Interviewer: Which surface of the target does this binder cover?

Designer: A largely helical face of a bacterial VapC family toxin, from a type II toxin-antitoxin system. Aromatic and aliphatic side chains form a nonpolar patch there, bordered by charged residues.

Interviewer: The target sequence is: MCEAKAQLSALIELLLWWLDDNPALSRAARELIAQPENTIFVSAATMWEIWLKASLGKLRLPAGFEPQLAAAGFESLPVSAAHARHIERLPWLHRDPFDRMLIAQAAVSGLTLLSANSALGAYGRMVHAV

The starting design, an 83-residue minibinder, is: QMRIRSRKDLARALLNTFSIFLGEPLGISADDIVVIDDDTDDTLDDVARKLRDALPEEYREEFSAFYRVFLLVLDYYGLDFGR

In silico complex, binder last:
Amino acid sequence: MCEAKAQLSALIELLLWWLDDNPALSRAARELIAQPENTIFVSAATMWEIWLKASLGKLRLPAGFEPQLAAAGFESLPVSAAHARHIERLPWLHRDPFDRMLIAQAAVSGLTLLSANSALGAYGRMVHAV
Amino acid sequence: QMRIRSRKDLARALLNTFSIFLGEPLGISADDIVVIDDDTDDTLDDVARKLRDALPEEYREEFSAFYRVFLLVLDYYGLDFGR
């Protein structure tokens, strides 16, 4: 369990729900993200997913999204070659390439990935279903 | 918006997306890469190779890995950049 000083990342839905103060975000996820001892990483892959989906009309960003994100105190997480290569080692339990990228990053970099999709727990201990 | 009407536009899209992946600016511009020219029949792979070769050596492995992911995203979303 991620108790004291956890290094966490979160899929796009959890990040957006957190920034929007959305009740869809579970209490468990909210408590983990709000814990000041936890470091929350935002992957460059998530930033790409946001901008791609917005450009396709599949995501509408609220006013003030960028300053809210900057004020949230999250750490940036670039995508390394090691992260990208690890995607090929993931079993095909899930097809979304951005989700697979975050799972690979968690596995390679020792992060715990927070997910509202409990099925992703099949990838292993690096995924924490909330 | 990702609008691709030329080989230079394609190169700009690749570099901008790669900069997002790295989380930092690259310090180079597609406009400065002379071998990428609208008068060629370069494919997406050809443009990507020319960009990789124009990058400082420390970025080339990361760019190659990024490009493989970029292709997966294109396939998943059904996007066509002149491959």

How do they meet?

Designer: From binder helix 1, Thr17, Ile20 and Phe21 lie against target Trp48, and Phe21 makes a backbone hydrogen bond with target Val79. Binder helix 3 reaches from target Ala81 across Trp48, Pro97 and Phe98 to Leu56, with salt bridges to Arg85 and Glu88. All structures and outcomes here are computed rather than measured, each effect coming from a comparison of predicted interfaces. Every mutant is made from, and judged against, the best design so far, the incumbent.

Interviewer: What does Val73→Phe do? In helix 3, the valine sits against target Trp48, Pro97 and Phe98.

Designer: The mutant scores below the starting design. It has no reliable placement on the target, so I can only infer that a rigid ring is too bulky for the space valine occupies.

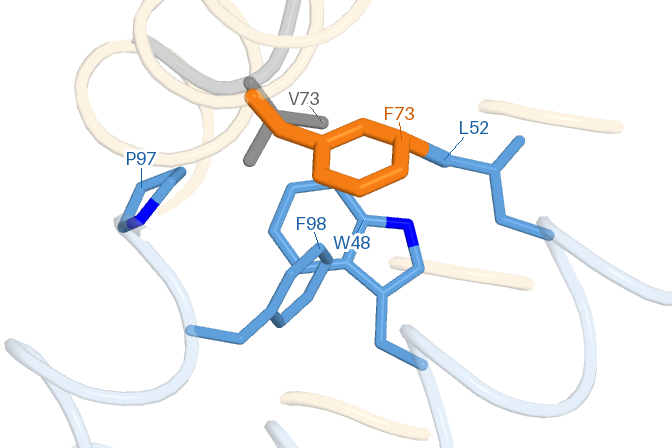
Binder Val73→Phe beside target Trp48, Pro97 and Phe98, with the old side chain gray, the new one orange and target residues blue. In every panel, a dashed line is a polar contact in that particular model; the discussion ignores those that don't recur across predictions.

Interviewer: And Thr17→Leu, where helix 1 meets target Trp48?

Designer: It ranks level with the incumbent and is not kept. Leucine touches target Trp51 as well as Trp48, but an added contact need not improve the prediction.

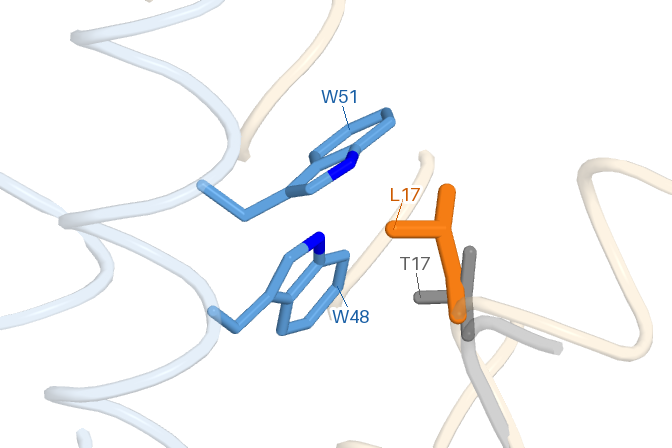
Binder Thr17→Leu with target Trp48 and Trp51.

Interviewer: What about Phe70→Ile with Val73→Leu? Both original helix 3 residues touch target Trp48, and the valine also meets Pro97 and Phe98.

Designer: The pair is a predicted loss, with an uncertain binding arrangement. Both positions stay nonpolar, which suggests that shape matters here, though neither mutation can be blamed individually.

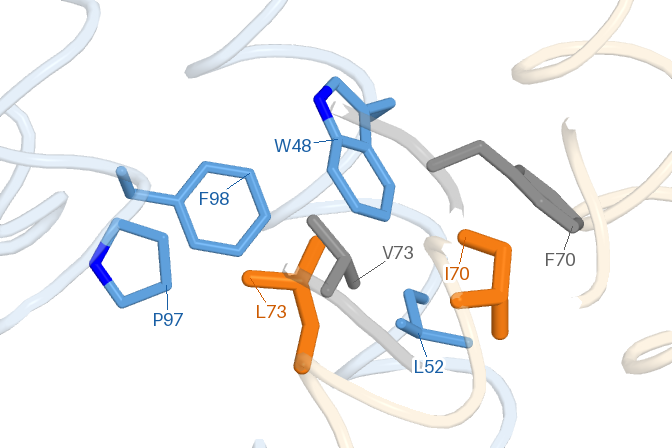
Binder Phe70→Ile and Val73→Leu with target Trp48, Leu52, Pro97 and Phe98.

Interviewer: Leu22 in helix 1 only grazes target Pro78. How does Leu22→Val fare?

Designer: About the same, so the incumbent stays. Valine brushes target Val79 instead, while binder Ile20 loses contact with target Trp48 and binder Val69 with target Ala84. The interface seems to tolerate these shifts.

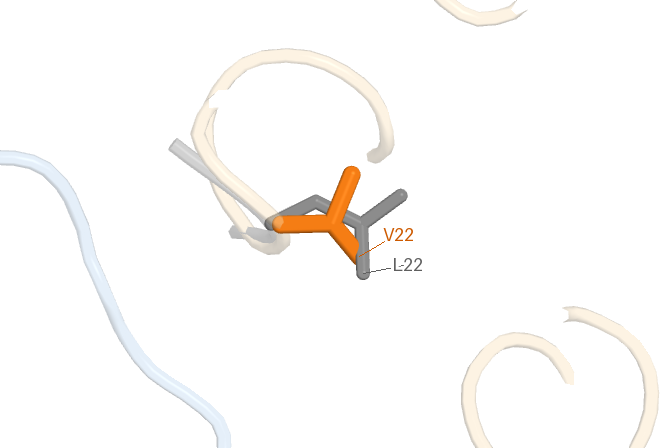
Binder Leu22→Val, with the old binder superimposed on the new pose.

Interviewer: Ala65 in helix 3 rests on target Ala81. What happens with Ala65→Leu?

Designer: It ranks lower. No dependable pose emerges, so the cause is unclear; a longer side chain may be awkward where two alanines meet in this design.

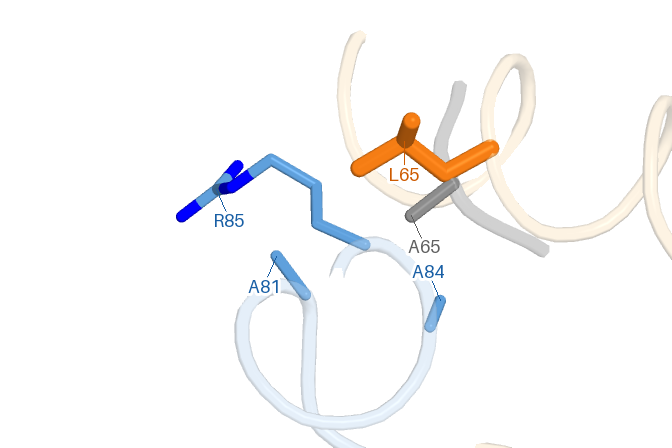
Binder Ala65→Leu with target Ala81, Ala84 and Arg85.

Interviewer: Its neighbor Phe66 has no consistent contact with the target. What of Phe66→Leu?

Designer: That comes out ahead in the prediction and becomes the incumbent. Leu66 settles against target Val79, and binder Thr17 gains a hydrogen bond to target Trp48. A flexible, branched side chain probably fits beside this nonpolar loop residue more readily than a flat ring does.

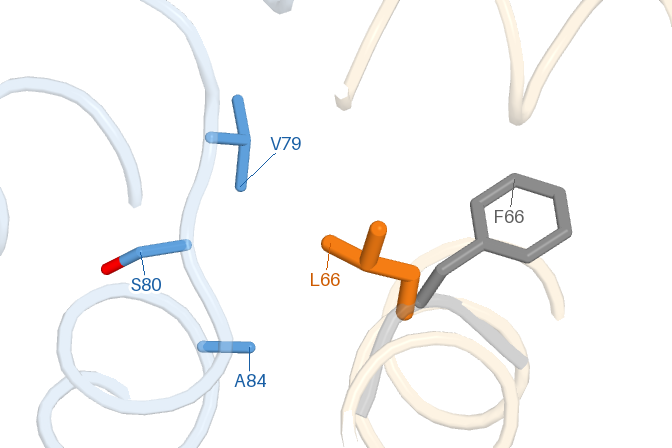
Binder Phe66→Leu with target Val79, Ser80 and Ala84.

Interviewer: Take Gln1→Met with Pro25→Arg. The binder's terminal Gln1 skims target Ser55, and Pro25 in helix 1 has no lasting target contact.

Designer: The predicted effect is neutral, and neither is carried forward. Met1 lightly touches target Ser55 and Leu56, while Arg25 finds no regular partner. Both appear peripheral.

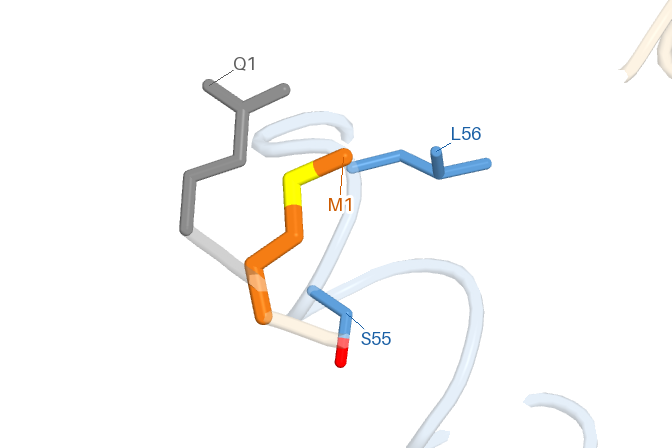
Binder Gln1→Met with target Ser55 and Leu56.

Interviewer: With Leu66 in place, what does Ala65→Leu do at the contact with target Ala81?

Designer: It scores below the incumbent. This time leucine is placed against Ala81, but it gains no other partner. Its extra bulk may hinder the fit in these surroundings without offering anything in return.

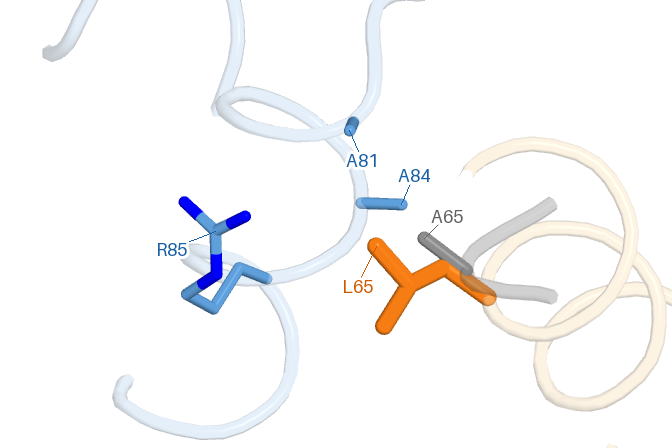
Binder Ala65→Leu near target Ala81, Ala84 and Arg85.

Interviewer: How about Tyr76→Asn with Tyr77→Ile? At the end of helix 3, Tyr76 covers target Arg95, Asp96 and Pro97, and Tyr77 meets target Leu52 and Phe98.

Designer: That is a large predicted loss, and the binder cannot be placed with confidence. Tyrosine rings offer broad surfaces to proline, leucine and other rings, which these smaller residues probably cannot replace. Either mutation, or both, could be responsible.

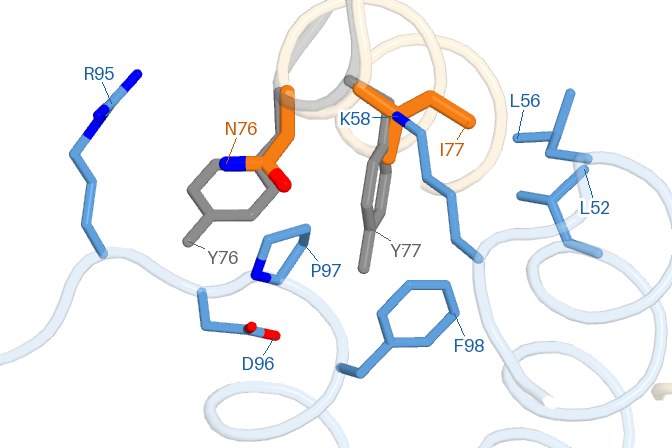
Binder Tyr76→Asn and Tyr77→Ile with target Leu52, Arg95, Asp96, Pro97 and Phe98.

Interviewer: And Gln1→Leu, at the terminus that brushes target Ser55?

Designer: The ranking hardly moves, and glutamine stays. Leucine makes a nonpolar contact with target Leu52, but a chain end is often mobile, which may limit its value.

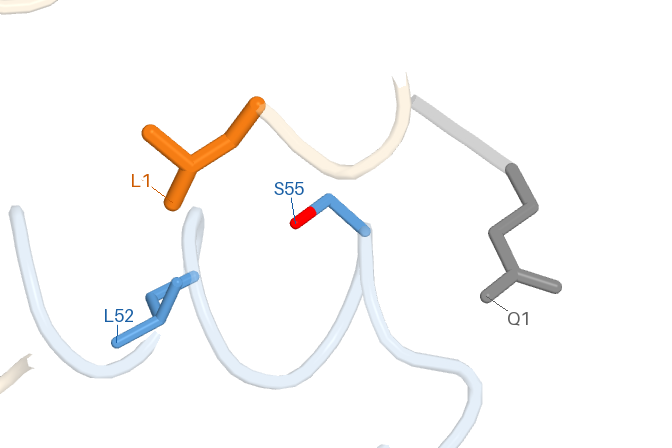
Binder Gln1→Leu with target Leu52 and Ser55, the old binder superimposed on the new pose.

Interviewer: Glu61 in helix 3 forms a salt bridge with target Arg85. What follows from Glu61→Val?

Designer: It ties with the incumbent and is not adopted. The salt bridge goes, leaving a faint contact with target Ala81. That charge pair apparently contributes little, as is common when water competes for both partners.

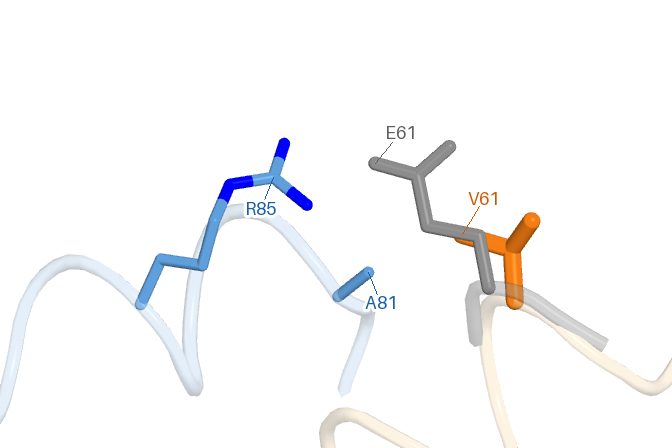
Binder Glu61→Val with target Ala81 and Arg85.

Interviewer: Binder Thr17 now touches target Trp48 and hydrogen bonds to it. What does Thr17→Trp give?

Designer: No appreciable predicted change, so threonine remains. Tryptophan lies against Trp48 without the hydrogen bond, and binder Phe21 picks up target Ala45. The gains and losses may cancel.

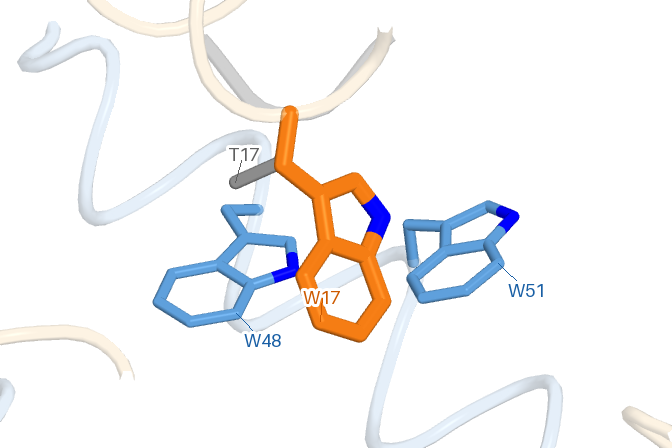
Binder Thr17→Trp with target Trp48 and Trp51.

Interviewer: Glu62 in helix 3 leans on target Ala81 and hydrogen bonds to its backbone. How does Glu62→Asp compare?

Designer: It comes out behind in the prediction. Aspartate keeps the charge but is one carbon shorter; it loses the hydrogen bond and scarcely reaches Ala81. Those changes alone do not establish the cause.

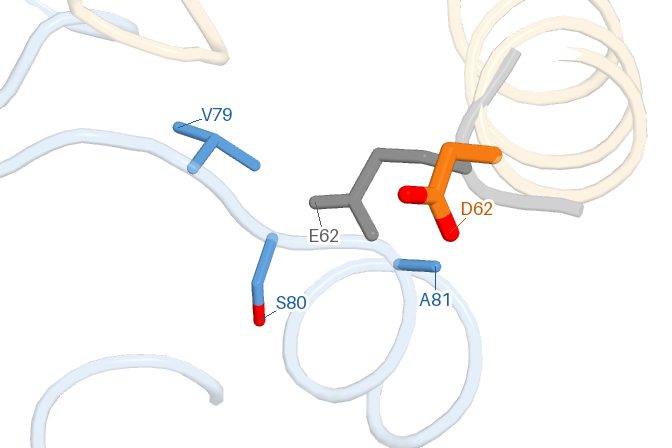
Binder Glu62→Asp with target Val79, Ser80 and Ala81.

Interviewer: What about Leu66→Val, where the leucine meets target Val79?

Designer: The predicted effect is negative. Valine holds no stable contact with the target, probably because it is too short. With phenylalanine also missing that contact, the position seems to need both reach and a suitable shape.

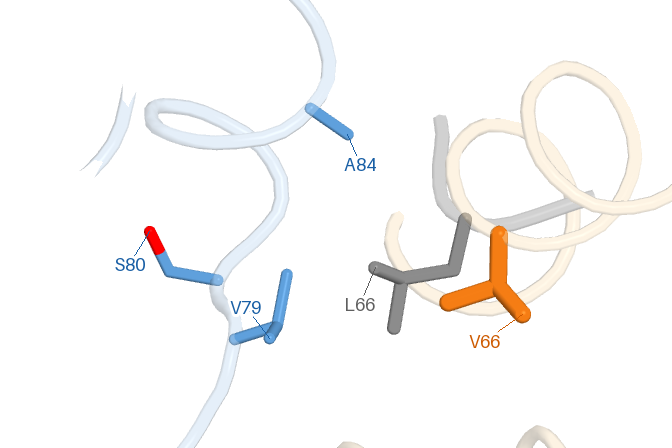
Binder Leu66→Val with target Val79, Ser80 and Ala84.

Interviewer: And Glu62→Ala, at the glutamate that hydrogen bonds to target Ala81?

Designer: It scores on a par with the incumbent, which stays. Alanine also loses the bond and only skims Ala81, so the missing bond cannot by itself explain the aspartate result. Perhaps a poorly positioned charge costs more than having none, or alanine's preference for helices compensates.

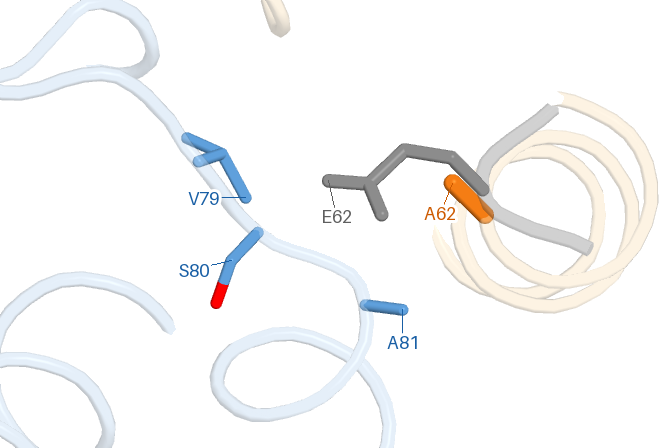
Binder Glu62→Ala with target Val79, Ser80 and Ala81.

Interviewer: Consider Ala65→Met with Val73→Tyr. The alanine touches target Ala81, and the valine touches target Trp48, Pro97 and Phe98.

Designer: This mutant ranks far lower, with no trustworthy pose. Crowding is plausible, since every mutant with a larger residue at binder position 73 has fallen behind, but the two mutations cannot be separated.

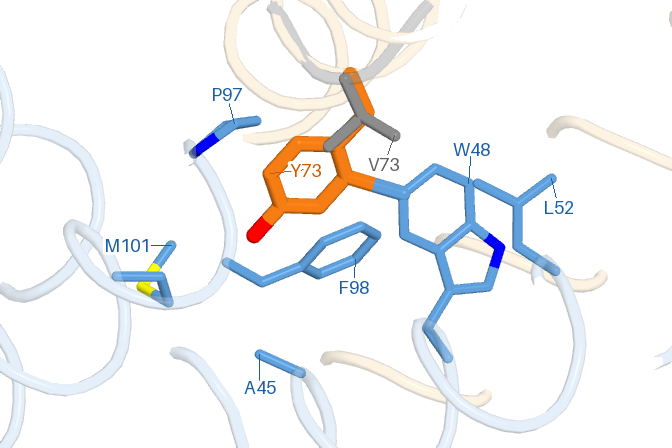
Binder Val73→Tyr with target Trp48, Pro97, Phe98 and Met101.

Interviewer: Consider Ala65→Leu with Val69→Trp. The alanine touches target Ala81, and the valine, one helical turn along, touches target Ala84 and Met101.

Designer: It is a predicted gain, and both mutations join the incumbent. Leu65 contacts target Ala81 and Arg85. Trp69 reaches target Ala45, Ile87, Pro97, Phe98 and Met101, and hydrogen bonds to the backbone of Pro97. Tryptophan likely suits this spot because it pairs a broad nonpolar ring with an NH that can donate to a carbonyl. Since Ala65→Leu alone loses on the same incumbent, Trp69 appears to drive the gain, although whether leucine helps alongside it is unknown.

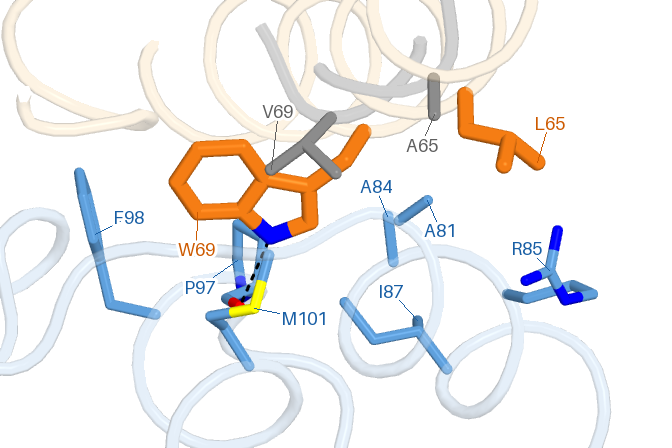
Binder Ala65→Leu and Val69→Trp with target Ala81, Arg85, Ile87, Pro97, Phe98 and Met101.

Interviewer: In this incumbent, Thr17 still rests against target Trp48. What does Thr17→Phe do?

Designer: It scores far above the incumbent and replaces it. Phe17 keeps the Trp48 contact, while binder Ile4 gains target Ser55 and Leu56, and binder Ala13 gains target Trp51. Binder Phe21 loses its backbone hydrogen bond to target Val79, and binder Trp69 and Tyr77 lose target Ala45 and Phe98, respectively.

The ring may help the binder settle differently. Yet leucine and tryptophan are neutral here in earlier incumbents, so being nonpolar or aromatic is not a sufficient explanation. The gain may depend on phenylalanine's shape, on Leu65 and Trp69 being present, or on both.

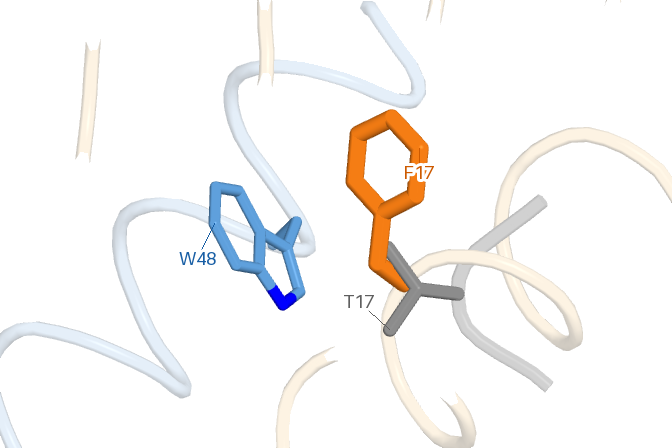
Binder Thr17→Phe with target Trp48.

Interviewer: Which design is best overall?

Designer: The one carrying Thr17→Phe, Ala65→Leu, Phe66→Leu and Val69→Trp. It ranks far higher than the start and has a confidently predicted interface, though whether it really binds is unknown. Its sequence is: QMRIRSRKDLARALLNFFSIFLGEPLGISADDIVVIDDDTDDTLDDVARKLRDALPEEYREEFSLLYRWFLLVLDYYGLDFGR

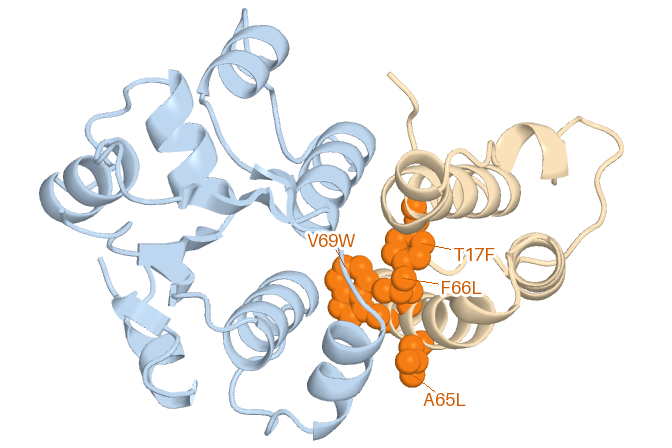
The final complex, with the target pale blue, the binder pale orange and side chains that differ from the start as orange spheres.

Interviewer: What does this target want from a binder?

Designer: The predictions favor closely fitted nonpolar side chains around target Trp48, supplied by binder Phe17, Ile20, Phe21, Trp69, Phe70 and Val73. The clearest preferences on the binder are phenylalanine at 17, leucine at 66 to reach target Val79, and tryptophan at 69 to fill the space by target Ile87, Phe98 and Met101 and bond to the Pro97 backbone. They also favor keeping compact valine at binder position 73 and the tyrosine pair at 76 and 77.

They disfavor enlarging binder residue 73, replacing both tyrosines with smaller residues, valine at 66, aspartate at 62, and leucine at 65 without Trp69. The changes at binder positions 1, 22, 25 and 61 make little predicted difference, so the fit around target Trp48, Val79 and Pro97 deserves attention first.